Scientist: How does a small helical protein grip a surface where leucines, alanines, glycines and a phenylalanine sit among glutamines and a histidine? Burying the greasy parts releases water, but polar groups buried with them need new partners. The target is a DUF937 domain-containing protein from Pseudomonadota, and the binder has 80 residues.

Target sequence: MGLLDSLVGGAVGAGLAVAAQRILEQHGGVQGVVNQMQQHGLGDTVRSWVSTGPNLPITAEQIHQVFGSGTIDEIARRAGMNPQQLTQQLAQFFPQAIDHLTPNGQVPPSNPAT

Starting binder: SSPREQARRIAKKALEEAMRRLDEIKDEKKRESKKRFAEAFIAFQEKKMVKELEQSEDKEKVKKAYREGFKDFIEAIVAQ

A model of the two together, with the target as the first chain:
């Protein structure tokens, strides 16, 4: 029931996709997520995902810091997923998702007027 | 066939169906965004499926789960 059920990624994967879409929508799409990560000190990390080089990792703790544990828990509950598993899956999926959603390999402008 | 080849076939079929369904979206920006997301998600799941097939004692259960997950994903992304 617990972690062993979550190892069959096919069913969990559908919930992951819905969760990732909801997070993107709640934060204003790719640009909003980039801005959110920059505000949490992960600007270099998210820029690596947009660029054509290797993607820097993000941790489950950083997922919680950027998007909020309450938001993650709510989305996991709606998707029928374990919240910790969802967070770990998001940490693995978001680098690839952002990379594909930014096909020109360009880093969105940082906030130059800070 | 190998776990890699099995996963590739399942992922290819899912991607083809997703693209077929997403082609009906009239808004070009929305259509292309959803297509890129589907590519990313399906590629991610293919990699996971390979690992699960290599490790599983019940490979048919793994394949069934991924086929059903892809079906659910396609319905979800099209409904948005």
């Amino acid at each position: 029931m617990g972690l062993l059920d979550s190892l069959v990624g096919g069913a969990v994967g559908a919930g992951l996709a819905v969760a990732a879409q909801r997070i993107l929508e709640q934060h204003g799409g790719v640009q909003g997520v980039v801005n959110q990560m920059q505000q949490h000190g992960l600007g270099d990390t998210v820029r690596s995902w947009v660029s054509t080089g290797p993607n820097l990792p993000i941790t489950a703790e950083q997922i919680h810091q950027v998007f909020g544990s309450g938001t993650i828990d709510e989305i996991a509950r709606r998707a029928g997923m374990n919240p910790q598993q969802l967070t770990q899956q998001l940490a693995q999926f978001f680098p690839q998702a952002i990379d594909h959603l930014t096909p020109n390999g360009q880093v969105p402008p940082s906030n130059p007027a800070t | 066939s190998s776990p890699r080849e099995q996963a590739r076939r399942i992922a290819k079929k899912a991607l083809e169906e997703a693209m077929r369904r997403l082609d009906e979206i009239k808004d070009e920006k929305k259509r292309e965004s959803k297509k890129r997301f589907a590519e990313a998600f399906i590629a991610f799941q293919e990699k996971k499926m390979v690992k699960e097939l290599e490790q599983s004692e019940d490979k048919e259960k793994v394949k069934k789960a991924y086929r059903e997950g892809f079906k659910d994903f396609i319905e979800a992304i099209v409904a948005q």

Colleague: All structures and binding effects here are computational predictions, with no experimental measurements behind them. The binder's second helix makes most of the contacts. Its Phe37, Phe41 and Phe44 gather around the target's Phe93, while its Ala40 sits against the target's Ala97 and His100.

Scientist: In the first round, do the binder substitutions S33K, A40S, Q45M and E52L hurt binding?

Colleague: Yes, they are predicted to hurt it. Ser40 keeps the target's His100 but loses Ala97, and Lys33 gives up a faint contact with the target's Leu101. The binder's Gln45 and Glu52 both hydrogen-bond to the backbone of the target's Gly9, which the nonpolar methionine and leucine side chains cannot do. Any of these losses could contribute, and the starting design stays.

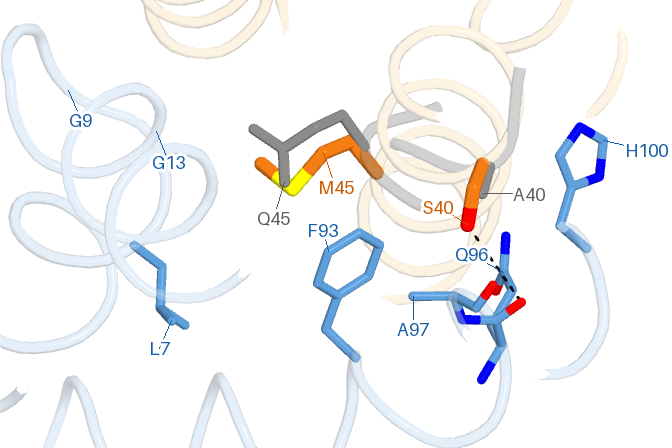
A40S and Q45M near the target's Gly9, Ala97 and His100, with old side chains gray, new ones orange and target residues blue. In every panel, a dashed line is a polar contact in that particular model; the text goes by what most predictions agree on, which may be fewer bonds.

Scientist: Would A40L, F41D, F44L and A65P disrupt binding to the target?

Colleague: Yes, predicted binding is severely disrupted, with no reliable bound arrangement. The binder's Phe41 covers the target's Gly13, Ala17 and Phe93, so aspartate would put a charge in a greasy patch. Leu44 offers less surface than the ring it replaces, Leu40 may crowd its site, and proline could distort the binder's third helix.

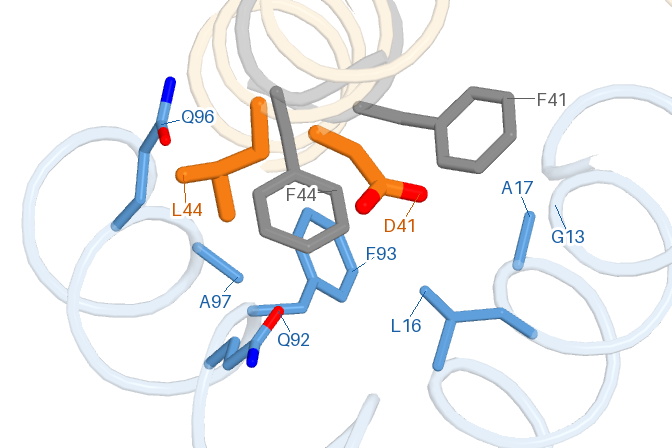
F41D and F44L laid onto the earlier design's pose, near the target's Leu16, Ala17 and Phe93.

Scientist: If the binder carried E39D and F41I, would binding get stronger?

Colleague: No, it is expected to weaken sharply, and no convincing complex emerges. The binder's Glu39 only grazes the target's His100, so I suspect position 41 more. Isoleucine is hydrophobic, but its branched shape may not replace a flat ring against the target's Phe93.

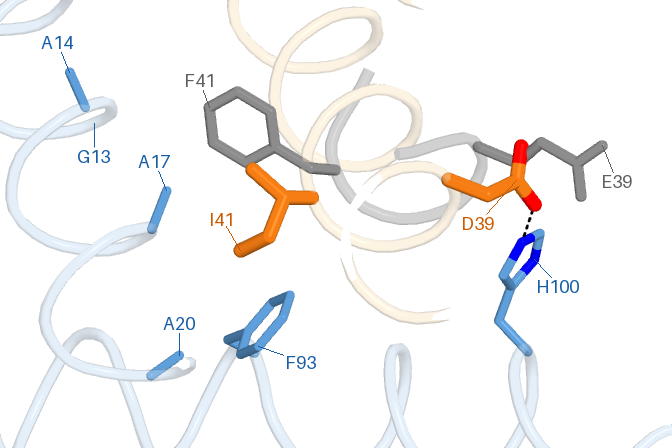
F41I and E39D with the target's Ala17, Phe93 and His100.

Scientist: Do F41L, F44V, E52M and A65G make the association less stable?

Colleague: Yes, much less stable in the prediction, which leaves the binder's placement uncertain. Smaller side chains replace both Phe41 and Phe44, the latter normally resting on the target's Leu16, Gln92 and Phe93. That probably leaves gaps, while glycine may loosen the binder's third helix.

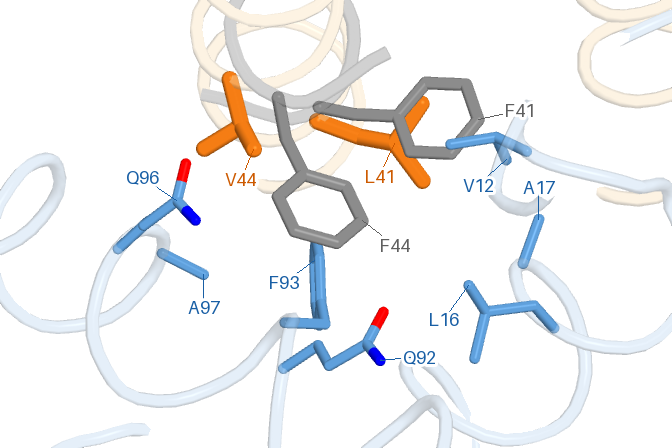
F41L and F44V with the target's Leu16, Gln92 and Phe93.

Scientist: Do K29Y and G69Q hurt binding?

Colleague: No, they are predicted to help. The binder's Lys29 has no lasting contact, whereas Tyr29 lies against the target's Pro109 and Pro112 and hydrogen-bonds to the Pro109 backbone. Aromatic rings often pair well with prolines. Gln69 reaches the target's Gly13, where glycine only brushed the nearby surface. These gains apparently outweigh lost contacts with the target's Gly9 and Gly10, and both substitutions enter the best design so far.

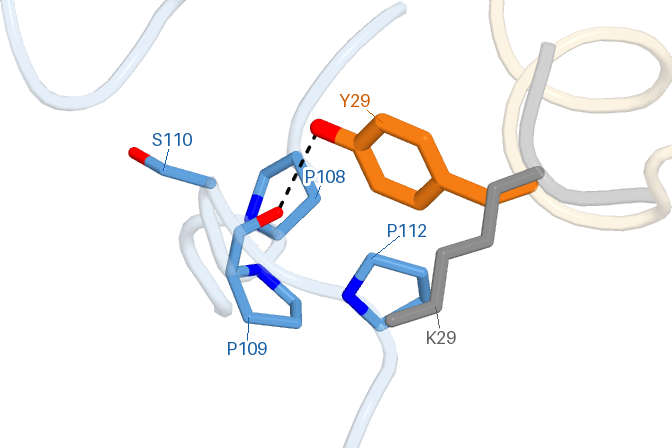
K29Y beside the target's Pro108, Pro109 and Pro112.

Scientist: Would E24G, K48Q, E52V and S56A disrupt binding?

Colleague: Yes, modelled binding suffers. The binder's Lys48 hydrogen-bonds to the target's Gln89, and Gln48 does not keep that bond here. The other positions have no steady contact before or after, though glycine could destabilize the binder's first helix.

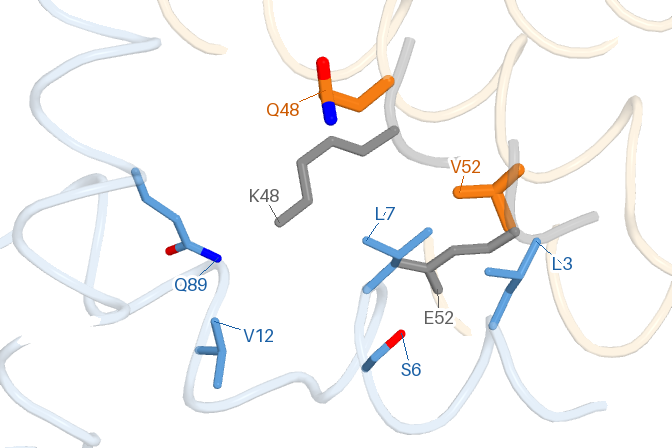
K48Q and E52V with the target's Leu3, Leu7 and Gln89.

Scientist: With Y29F, F37Y, A43H and E52F, would binding get stronger?

Colleague: No, it is predicted to become far weaker, with no dependable docking. The binder's Phe37 nestles among the target's Ala17, Ala20, Gln21 and Phe93, where an added hydroxyl may find neither room nor a partner. Meanwhile, Phe29 lacks the hydroxyl that probably bonds to the target's Pro109. The larger residues at 43 and 52 could also interfere.

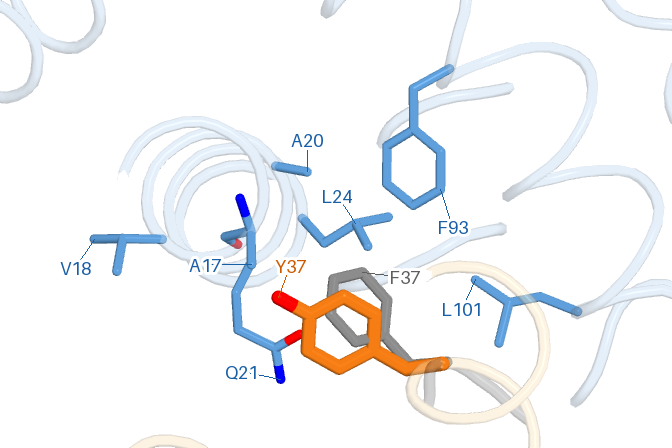
F37Y laid onto the earlier design's pose, near the target's Ala17, Ala20, Gln21 and Phe93.

Scientist: Do F37P and Q69D make the association less stable?

Colleague: Yes, computed stability falls steeply, and no clear binding mode remains. Pro37 removes a central ring and a backbone hydrogen bond within the binder's main contact helix. Asp69 puts a shorter, charged side chain where glutamine meets the target's Gly13. Either could be costly.

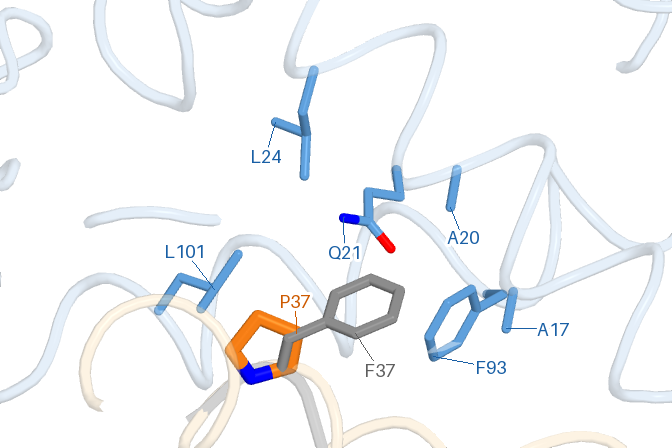
F37P with the target's Ala17, Ala20, Gln21 and Phe93.

Scientist: Do E24G, Y29H, E52V and D72L hurt binding?

Colleague: No, predicted binding is essentially unchanged. His29 loses the tyrosine's contacts with the target's Pro109 and Pro112, and the other positions form nothing lasting. The contacts don't explain why that loss is tolerated, but they caution against giving Tyr29 all the credit in round five. The best design so far keeps its tyrosine.

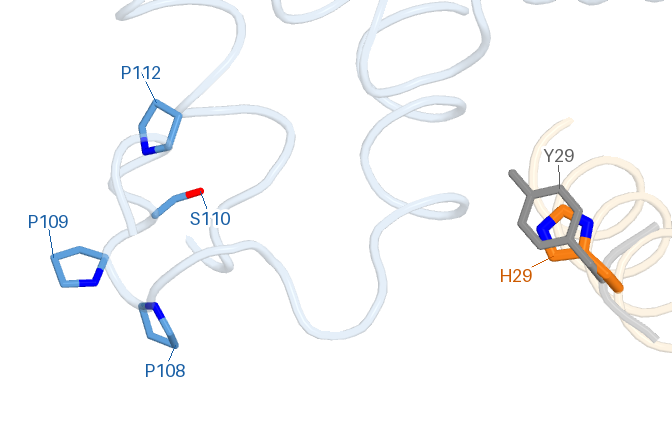
Y29H beside the target's Pro109 and Pro112.

Scientist: Would E39H and A40L disrupt binding?

Colleague: Yes, the prediction shows severe disruption and no trustworthy fit. The binder's Ala40 now sits against the target's Phe93 and His100, and leucine there may hold the helices apart. His39 replaces only a glancing contact with His100, but its effect can't be separated out.

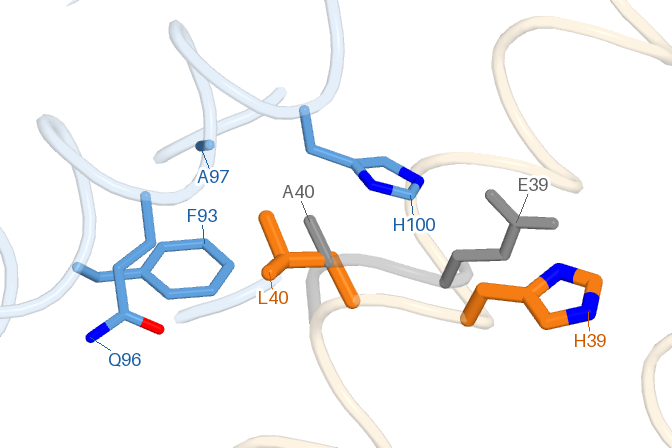
E39H and A40L with the target's Phe93, Ala97 and His100.

Scientist: If the binder carried F41H and A43N, would binding get stronger?

Colleague: No, it is expected to weaken greatly. His41 still meets the target's Ala17 and Phe93, but loses Gly13 and Leu16. A smaller, more polar ring seems a poor match for this patch. At binder position 43, the change merely trades a faint contact with the target's Gln96 for one with His100.

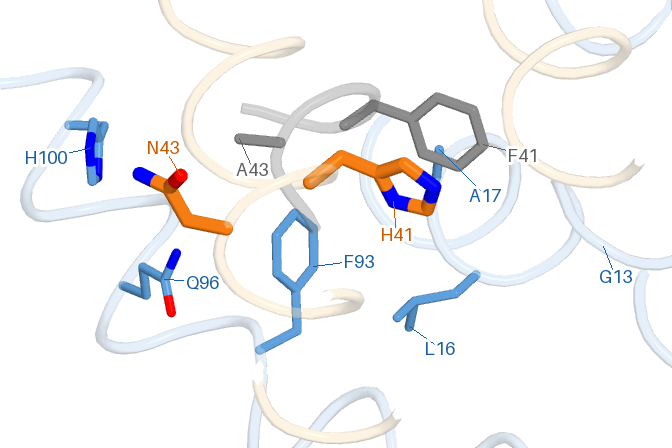
F41H and A43N with the target's Leu16, Ala17, Phe93 and His100.

Scientist: Do S33Y and E39I make the association less stable?

Colleague: No, it is predicted to become much more stable. Tyr33 rests on the target's Leu101, which serine hardly reaches, and Ile39 lies against the target's His100, which glutamate only skims. Both plausibly bury more nonpolar surface beside the core. The binder's Ala40 also gains packing and a backbone hydrogen bond with the target's Gln96, although its Tyr29 leaves the target's Pro112. The pair joins the best design so far.

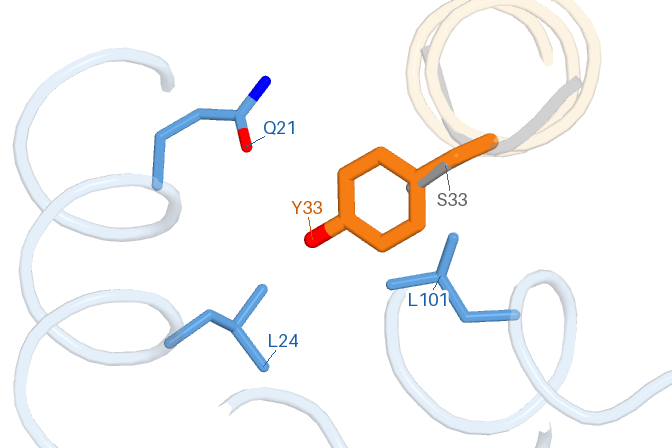
S33Y with the target's Gln21, Leu24 and Leu101.

Scientist: Do Y29Q, F37I, A40N and F41V hurt binding?

Colleague: Yes, badly, according to a prediction that cannot place the binder with confidence. Both rings spanning the target's Ala17 and Phe93 give way to smaller branched side chains, likely hollowing out the core. Asn40 adds polar bulk at a close contact, and the tyrosine bonded to the target's Pro109 goes too.

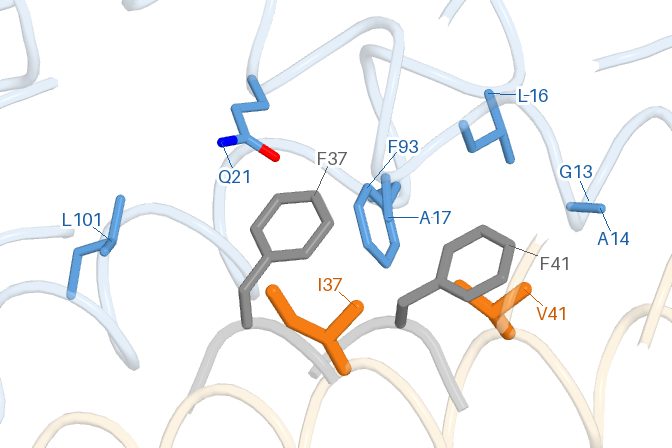
F37I and F41V with the target's Ala17, Phe93 and Leu101.

Scientist: Would Q45M, K48Q, E52V and D72I disrupt binding?

Colleague: No, they enhance predicted binding, and the binder shifts its position. Met45 settles on the target's Gly13 and Ile72 on its Ala14, where the polar originals made only slight contact. Gln48 preserves the hydrogen bond to the target's Gln89, Val52 grazes its Leu3, and the binder's Gln69 gains a bond to the Ala14 backbone. Q45M, K48Q and E52V all appear in earlier variants that fare worse, so context seems to matter. All four are carried forward.

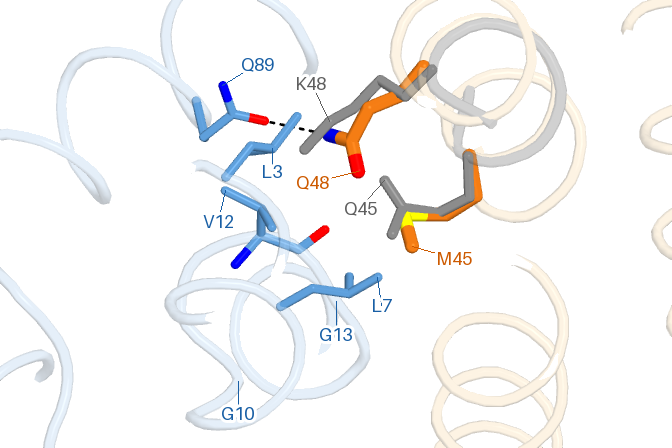
K48Q and Q45M with the target's Gly13 and Gln89.

Scientist: With R36N, F41Q, M45W and Q48N, would binding get stronger?

Colleague: No, modelled binding drops heavily, without a well-defined complex. The binder's Arg36 stretches along the target's His100, Leu101 and Pro103, and its Gln48 reaches the target's Gln89. Asparagine may be too short for either role. Gln41 brings polarity into the core, and Trp45 may be too bulky over the target's Gly13.

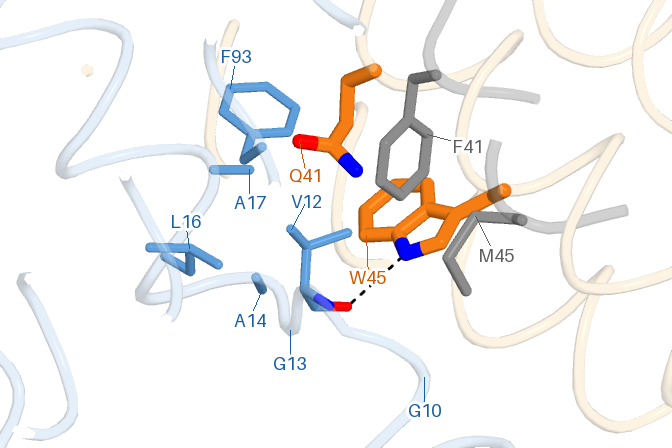
F41Q and M45W with the target's Gly13, Leu16 and Phe93.

Scientist: Do A40T, M45T, Q69L and I77N make the association less stable?

Colleague: Yes, far less stable by prediction, despite some new contacts. Thr40 hydrogen-bonds to the target's His100, and Asn77 to its Gln21. However, Thr45 loses the target's Gly13, and Leu69 cannot make glutamine's bonds to the backbone of the target's Leu7 and Ala14. The binder's Ile39, Gln48 and Gln80 also lose their partners, so the additions seem to come at the expense of the wider fit.

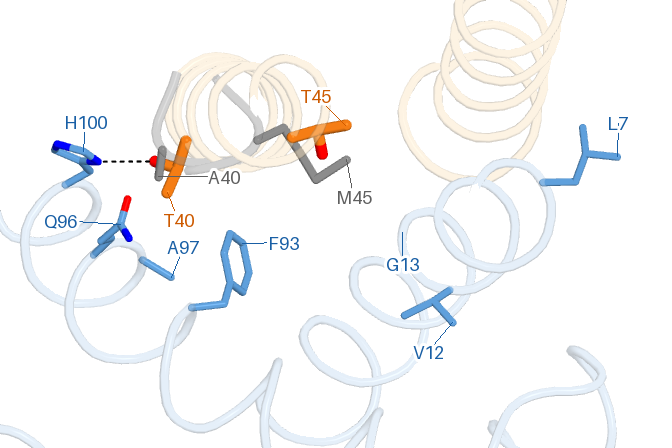
A40T and M45T with the target's Gly13, Gln96 and His100.

Scientist: Do F41Q and F44V hurt binding?

Colleague: Yes, they are predicted to hurt it severely, and no credible bound structure results. Both original rings contact the target's Leu16 and Phe93. A polar amide and a short valine probably cannot cover that surface, even with the surrounding contacts improved.

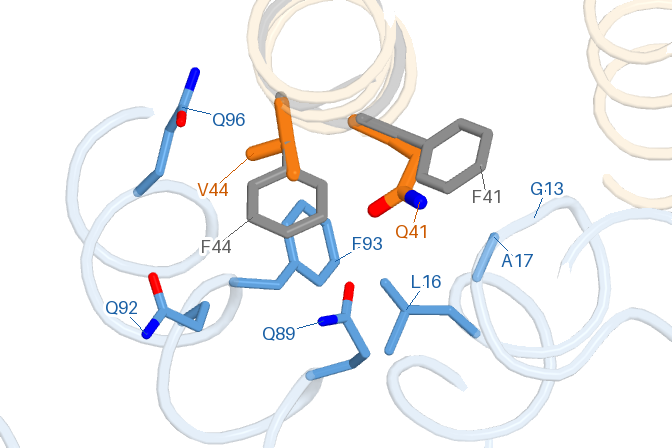
F41Q and F44V laid onto the earlier design's pose, near the target's Leu16, Gln92 and Phe93.

Scientist: Which design is best overall?

Colleague: The one from round fourteen, carrying K29Y, S33Y, E39I, Q45M, K48Q, E52V, G69Q and D72I. It is predicted to bind far better than the starting design, with a confidently modelled interface.

Final binder: SSPREQARRIAKKALEEAMRRLDEIKDEYKREYKKRFAIAFIAFMEKQMVKVLEQSEDKEKVKKAYREQFKIFIEAIVAQ

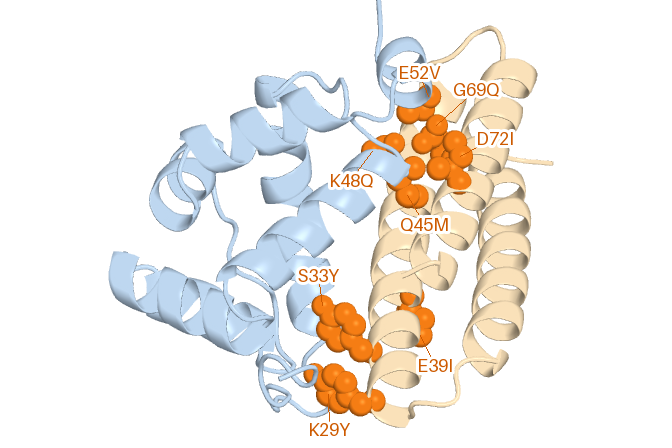
The whole final complex, with the target pale blue, the binder pale orange and side chains that differ from the start as orange spheres.

Scientist: So what does this target want from a binder?

Colleague: The predictions favor phenylalanines at binder positions 37, 41 and 44, covering the target's Leu16, Ala17 and Phe93, with a small alanine at 40. Every variant altering these positions fares worse, though always alongside other substitutions.

Around that core, they favor nonpolar surface from the binder's Tyr33, Ile39, Met45 and Ile72, against the target's Leu101, His100, Gly13 and Ala14 respectively. Polar groups fit where they reach a partner, as the binder's Gln48 does with the target's Gln89, and its Gln69 with the target's backbone. Tyrosine at binder position 29 adds a contact but appears less essential.

The predictions argue against smaller or more polar replacements for the core rings, extra bulk at 40, prolines within the contact helices, and new hydrogen bonds gained at the cost of established contacts.